Designing a minibinder for Halanaerobium S-adenosylmethionine decarboxylase proenzyme

Target sequence: MIKTKKEILGKHIVLEISECNNKKLNDVEFVEKIMVKAALTAGLEISDVVFNQFKSQGVTGVVMIAESHLTIHTWPELGYAAVDLFTCSQSFNTFAAVDLIKEKFEAKRTEVEEIKRGTIKENKLSSLIHFC

Starting binder: NRNRNYKAMTKQEIIQALLEILRDEVGASDEEVEIARRGAQFMSQKLLRSVLKVWDDSEPPILPQPAKTFIKMSARALRENQ

All structures and binding outcomes here are computer predictions, not measurements.

Trial 1. What do K53Q and M73R do to the starting binder, our first baseline? Prediction: The pair underperforms badly in silico. Binder Lys53 grazes target Glu29 and Lys33, while Met73, in binder helix 4, rests against target Glu45 and Ile46. The variant has no reliable binding pose, so its contacts are unknown and neither substitution can be singled out.

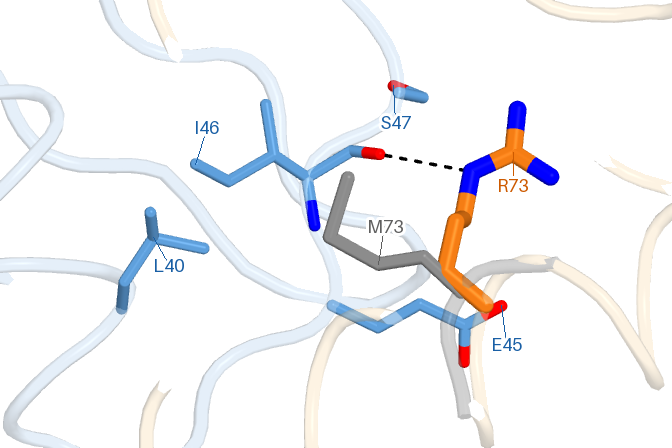
M73R near target Leu40, Glu45, Ile46 and Ser47, with the old side chain gray, the new one orange and target residues blue. These views use one predicted model apiece and draw its polar contacts as dashes; only those that persist from model to model count as bonds in the text.

Trial 2. How does V51F, in binder helix 3, compare? Prediction: It underperforms the baseline in silico. Valine touches target Leu40, and phenylalanine reaches Val36 and Ile46 as well. In helix 4, binder Lys72 gains a salt bridge to target Glu45, but Arg76 leaves target Ala66. The ring may shift the binder as it makes room for itself.

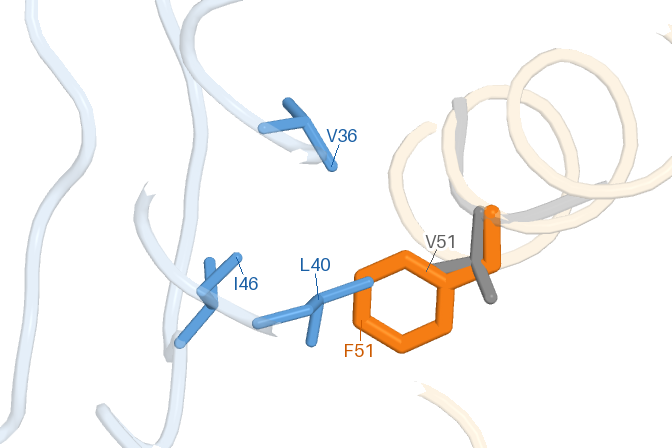
V51F with target Val36, Leu40 and Ile46.

Trial 3. What follows from S50I in helix 3? Prediction: The variant outperforms in silico and becomes the baseline. Serine hydrogen-bonds to target Glu32 and touches Val36. Isoleucine gives up that bond but lies against both residues, and binder Ser44 gains a hydrogen bond to target Asp48. Covering Val36 and the carbon stem of Glu32 with a nonpolar group is probably worth more than serine's bond.

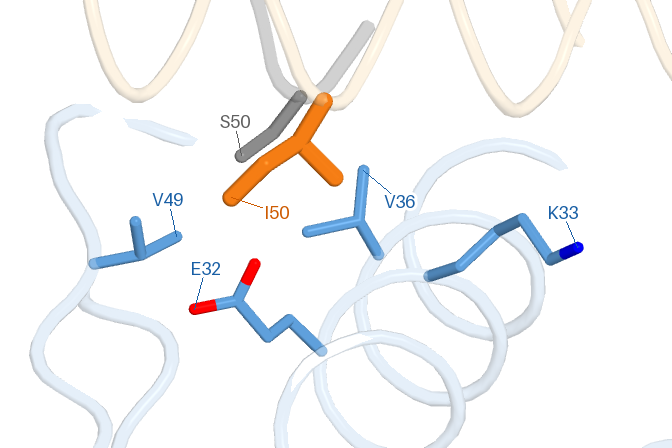
S50I with target Glu32, Lys33, Val36 and Val49.

Trial 4. What happens with L47A and I50A in helix 3? Prediction: Together they underperform in silico. Binder Leu47 sits against target Ile46, which alanine only brushes. Ala50 keeps target Val36 and meets Val49, but loses Glu32. Binder Lys46 also trades its salt bridge to target Glu32 for a hydrogen bond to the Val49 backbone. Reduced hydrophobic coverage is a plausible cause, though the two effects cannot be separated.

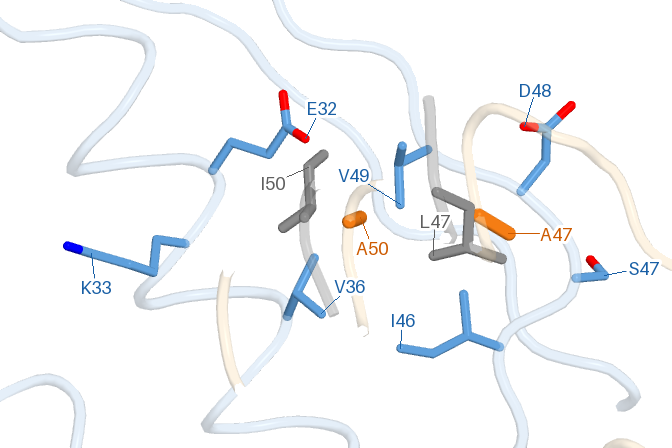
L47A and I50A with target Glu32, Val36, Ile46 and Val49.

Trial 5. How does L47Q fare alone? Prediction: In silico, it underperforms by a wide margin. Leucine's contact with target Ile46 pairs two hydrophobic side chains, and with glutamine no dependable pose emerges. A polar amide is probably a poor cover for this nonpolar spot.

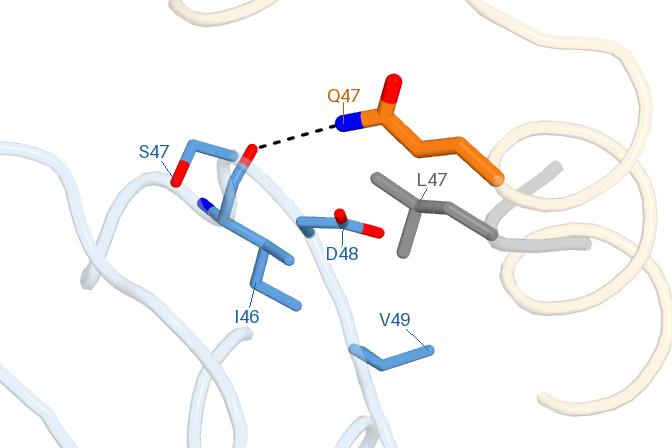
L47Q with target Ile46, Ser47, Asp48 and Val49.

Trial 6. What is the effect of M73F? Prediction: The variant heavily underperforms in silico. Phenylalanine touches the same target residues as methionine, Leu40, Glu45 and Ile46, but binder Val51 loses its hold on Leu40. The contacts hardly explain so large a drop, although a rigid ring may fit less well than a flexible chain.

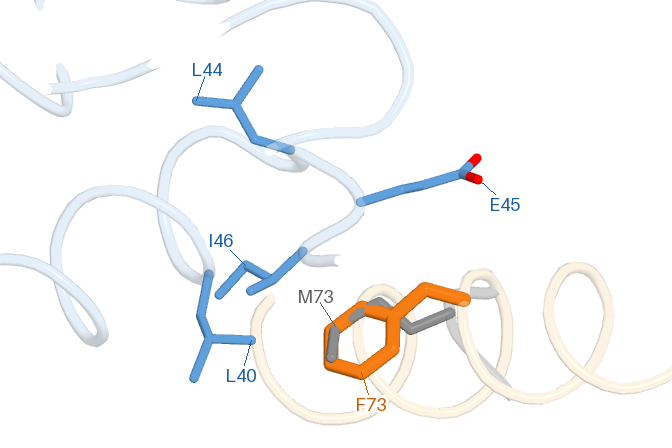
M73F with target Leu40, Leu44, Glu45 and Ile46.

Trial 7. Do D57E and S58L, where helix 3 runs into a loop, change anything? Prediction: The pair roughly matches the baseline in silico and is not kept. Glutamate preserves aspartate's salt bridge to target Lys33, as expected of another acid. Leucine leans on target Lys37, which serine only skims, with no evident net benefit.

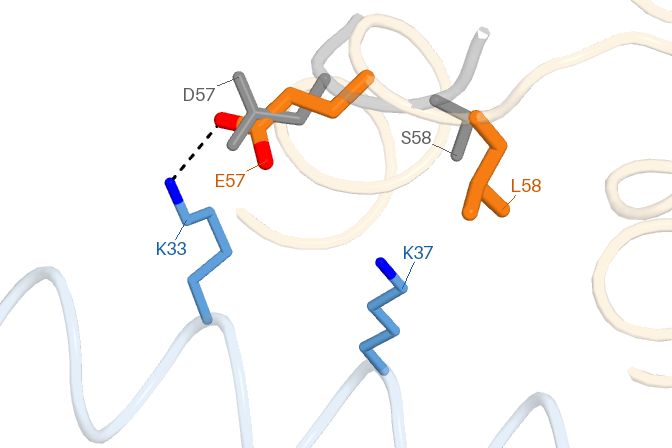
D57E and S58L with target Lys33 and Lys37.

Trial 8. What about K7S, in an early loop, with R76Y in helix 4? Prediction: This combination underperforms severely in silico. Binder Lys7 forms a salt bridge with target Glu29, whereas serine makes no lasting contact. Arg76 pairs with target Glu45 and touches Ala66, whereas tyrosine scarcely reaches Glu45. The binder's Ser44 and Lys46 also lose their bonds to target Asp48 and Glu32. Removing positive charges opposite an acidic surface probably hurts, but either substitution could dominate.

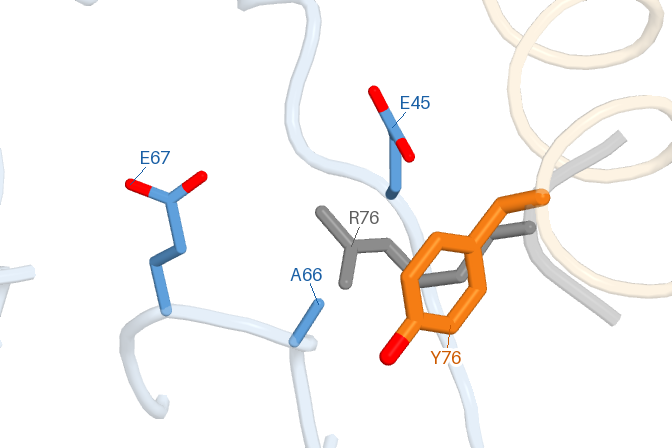
R76Y with target Glu45, Ala66 and Glu67.

Trial 9. How does the binder respond to L47E? Prediction: It underperforms sharply in silico. As with glutamine, leucine's contact with target Ile46 gives way to an uncertain pose. Burying a carboxylate is costly and target Asp48 might repel it, but the result with neutral glutamine suggests that losing the hydrophobic side chain is enough.

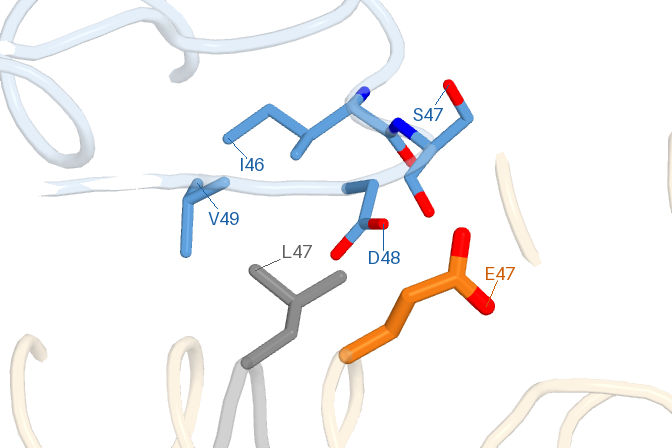
L47E with target Ile46, Ser47, Asp48 and Val49.

Trial 10. What comes of D57Y together with Q65N in helix 4? Prediction: In silico, the pair underperforms markedly. Tyrosine cannot keep aspartate's salt bridge and makes only glancing contact with target Lys33. Binder Gln65 rests on target Thr41, which the shorter asparagine hardly reaches. Binder Ser44 also loses its bond to target Asp48. Lost charge pairing and shorter reach may both contribute.

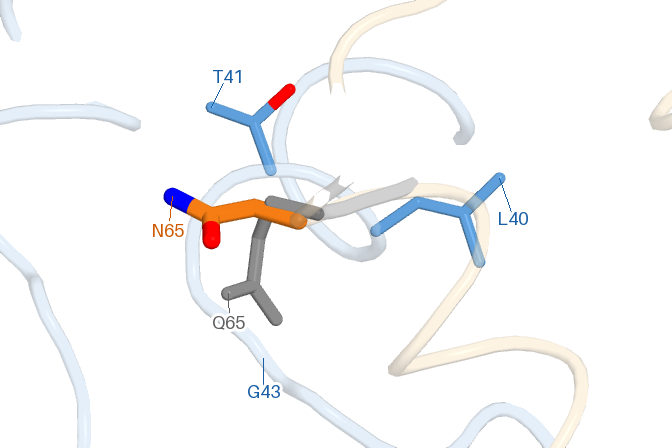
Q65N with target Leu40, Thr41 and Gly43.

Trial 11. Where does I50N leave the design? Prediction: It underperforms the baseline greatly in silico. Asparagine still touches target Glu32 and Val36, and adds a hydrogen bond to Glu32. However, binder Ser44 loses target Asp48, Lys46 loses its Glu32 salt bridge while bonding to the Val49 backbone, and Met73 leaves Leu40. As with serine, a hydrogen bond here seems a poor exchange for isoleucine's hydrophobic bulk.

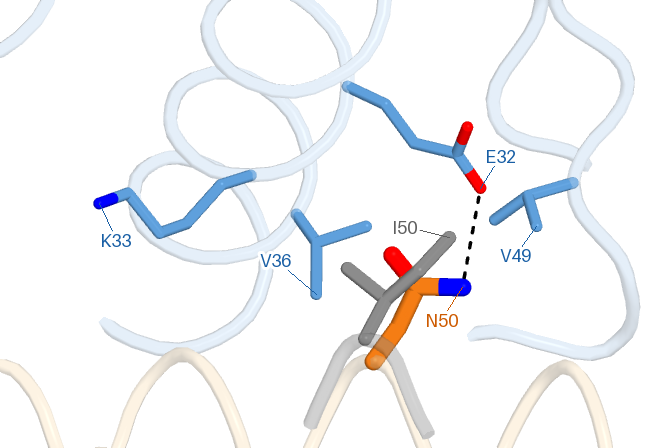
I50N with target Glu32, Lys33, Val36 and Val49.

Trial 12. What do W55F in helix 3 and P64I in helix 4 bring? Prediction: The pair outperforms in silico, and both substitutions join S50I in the baseline. Tryptophan only brushes target Leu40, and phenylalanine has no stable target contact. Neither does position 64, before or after. Yet binder Lys53 now meets target Lys33, and Pro66 meets Leu40. The benefit may be indirect, through the way the helices settle, and cannot be assigned to either substitution.

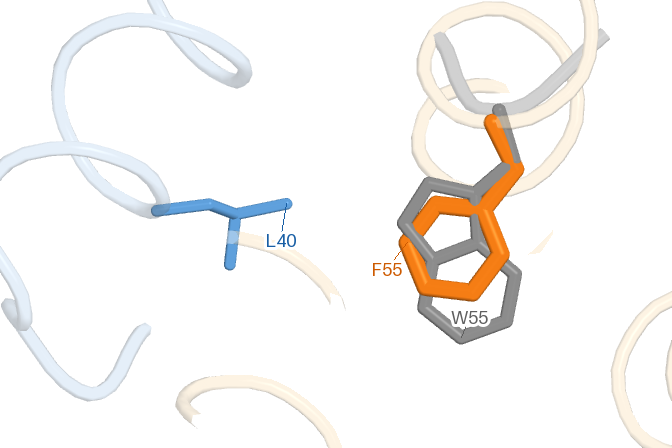
W55F with target Leu40.

Trial 13. How do K46F in helix 3 and M73R perform together? Prediction: They underperform in silico. Phenylalanine lies against target Glu32 and Val49 but forfeits lysine's salt bridge to Glu32. Arg73 keeps target Glu45 and Ile46, reaches Ser47 and hydrogen-bonds to the Ile46 backbone, but gives up methionine's contact with Leu40. Gains elsewhere, including a salt bridge from binder Lys72 to target Glu45, apparently do not offset the lost charge pair and hydrophobic contact.

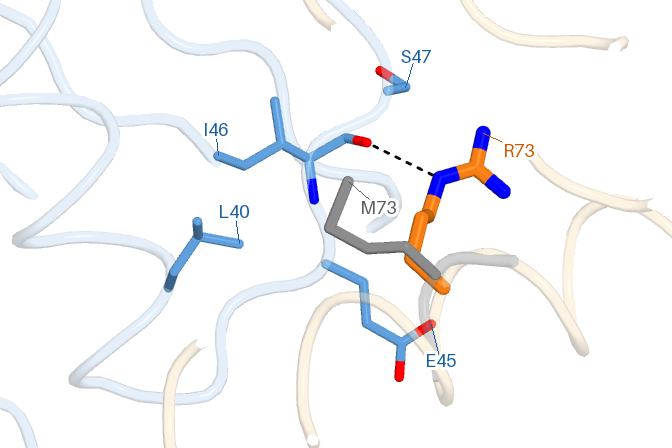
M73R with target Leu40, Glu45, Ile46 and Ser47.

Trial 14. What does V54W do in helix 3? Prediction: The result underperforms drastically in silico. Valine nestles among Lys33, Val36 and Lys37 on the target's helix, while the tryptophan variant yields no trustworthy pose. The large indole ring probably cannot fit where the helices approach so closely.

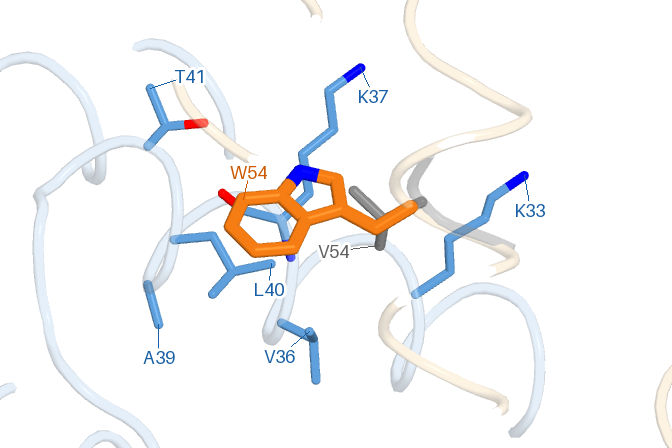
V54W, laid onto the baseline's pose, with target Lys33, Val36, Lys37 and Leu40.

Trial 15. What happens when L47Q is combined with D57W? Prediction: This variant underperforms by a large margin in silico. Glutamine replaces leucine's nonpolar contact with target Ile46 by a hydrogen bond to its backbone, and touches Ser47. Tryptophan lies along target Lys33 without aspartate's salt bridge. Binder Lys46 gains a salt bridge to target Asp48, but Ile50, Val51 and Lys53 lose their links to target Glu32, Leu40 and Glu29, respectively. L47Q was very costly alone, so the share due to D57W is unclear.

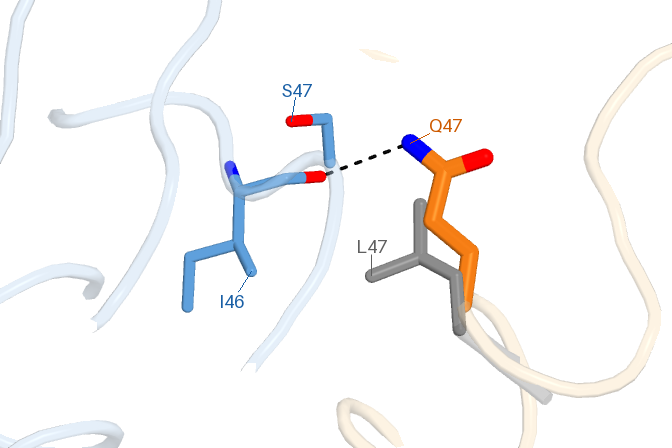
L47Q, with the old binder laid onto the new pose, beside target Ile46 and Ser47.

Trial 16. How does I50A fare alongside D57N? Prediction: In silico, the pair underperforms steeply. In the baseline, Ile50 covers target Glu32 and Val36, and Asp57 pairs with target Lys33. The variant cannot be placed with confidence. Less hydrophobic bulk and a neutralized charge could each loosen helix 3 from the target.

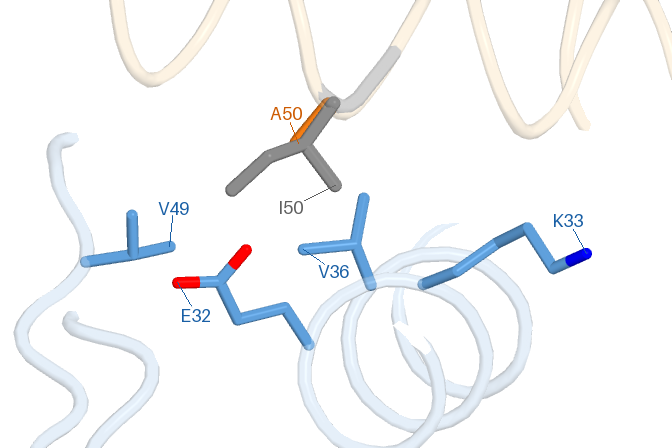
I50A, laid onto the baseline's pose, with target Glu32, Lys33, Val36 and Val49.

Trial 17. What is the outcome of P66K and M73Q, both in helix 4? Prediction: They strongly underperform in silico. Binder Pro66 and Met73 both touch target Leu40, and methionine also spans Glu45 and Ile46. No convincing pose is found with the replacements. Both bring polar groups toward a hydrophobic patch, a likely but unconfirmed cause.

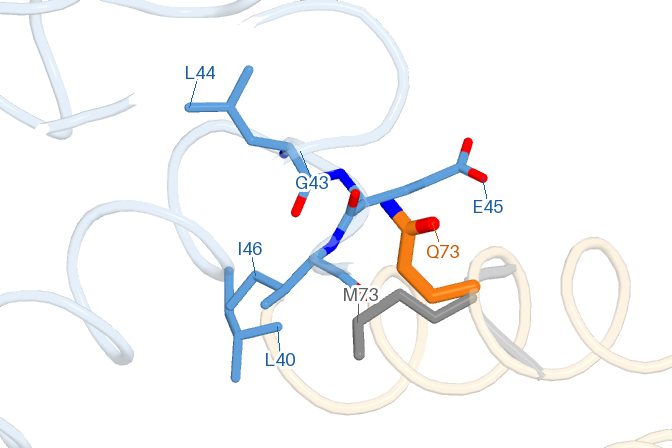
M73Q, laid onto the baseline's pose, with target Leu40, Glu45 and Ile46.

Trial 18. Does S44T, in the loop before helix 3, make a difference? Prediction: It is about level with the baseline in silico and is not adopted. Serine hydrogen-bonds to target Asp48, while threonine only grazes it. That bond appears to contribute little by itself.

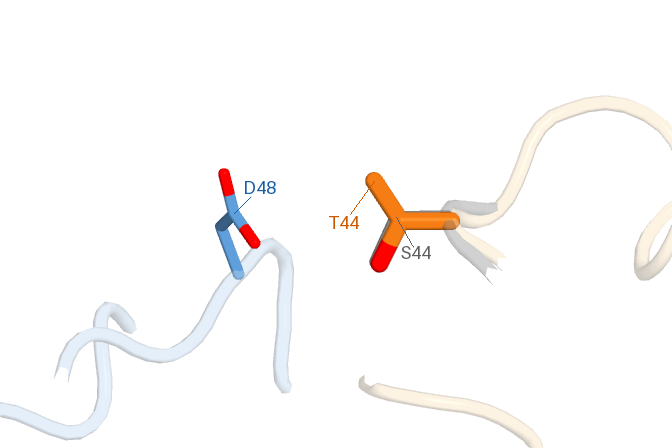
S44T with target Asp48.

Trial 19. How does K72R in helix 4 compare? Prediction: The two designs are on a par in silico, and the baseline stands. Lysine touches target Glu45, and arginine adds a salt bridge to it. Binder Arg76 already pairs with that glutamate, which may leave little to gain from another partner.

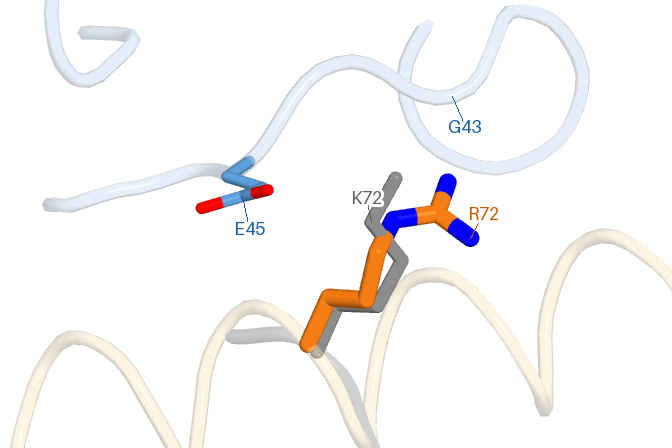
K72R with target Gly43 and Glu45.

The best design comes from trial 12 and carries S50I, W55F and P64I. It far outperforms the starting binder in silico, with a confidently predicted interface.

Final binder: NRNRNYKAMTKQEIIQALLEILRDEVGASDEEVEIARRGAQFMSQKLLRIVLKVFDDSEPPILIQPAKTFIKMSARALRENQ

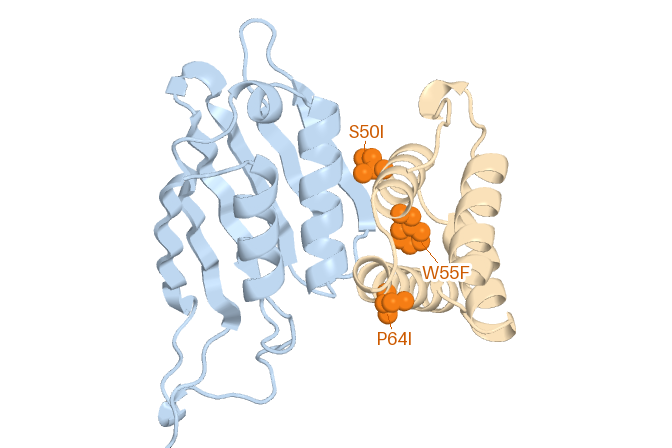
The final complex, with the target pale blue, the binder pale orange and side chains that differ from the start as orange spheres.

For this target, the predictions favor a closely fitted hydrophobic center supplied by binder helices 3 and 4. That means Leu47 against target Ile46, Ile50 over target Glu32 and Val36, compact Val51 at target Leu40, compact Val54 among target Lys33, Val36 and Lys37, and flexible Met73 across target Leu40, Glu45 and Ile46. Binder Phe55 and Ile64 are favored as a pair, although neither steadily touches the target.

Around this center, the predictions favor complementary charges, though the evidence comes largely from paired substitutions. Binder Lys46, Lys53 and Arg76 face target Glu32, Glu29 and Glu45, respectively, and an acid at binder position 57 faces target Lys33. Binder Gln65, Pro66 and Thr69 complete the modelled interface around target Leu40 and Thr41, while positions 44 and 72 tolerate conservative changes.

The predictions argue against polar side chains at binder positions 47 and 50, and against aromatic rings at 51, 54 and 73. Extra contacts or hydrogen bonds do not by themselves improve predicted binding when they come at the expense of the hydrophobic fit.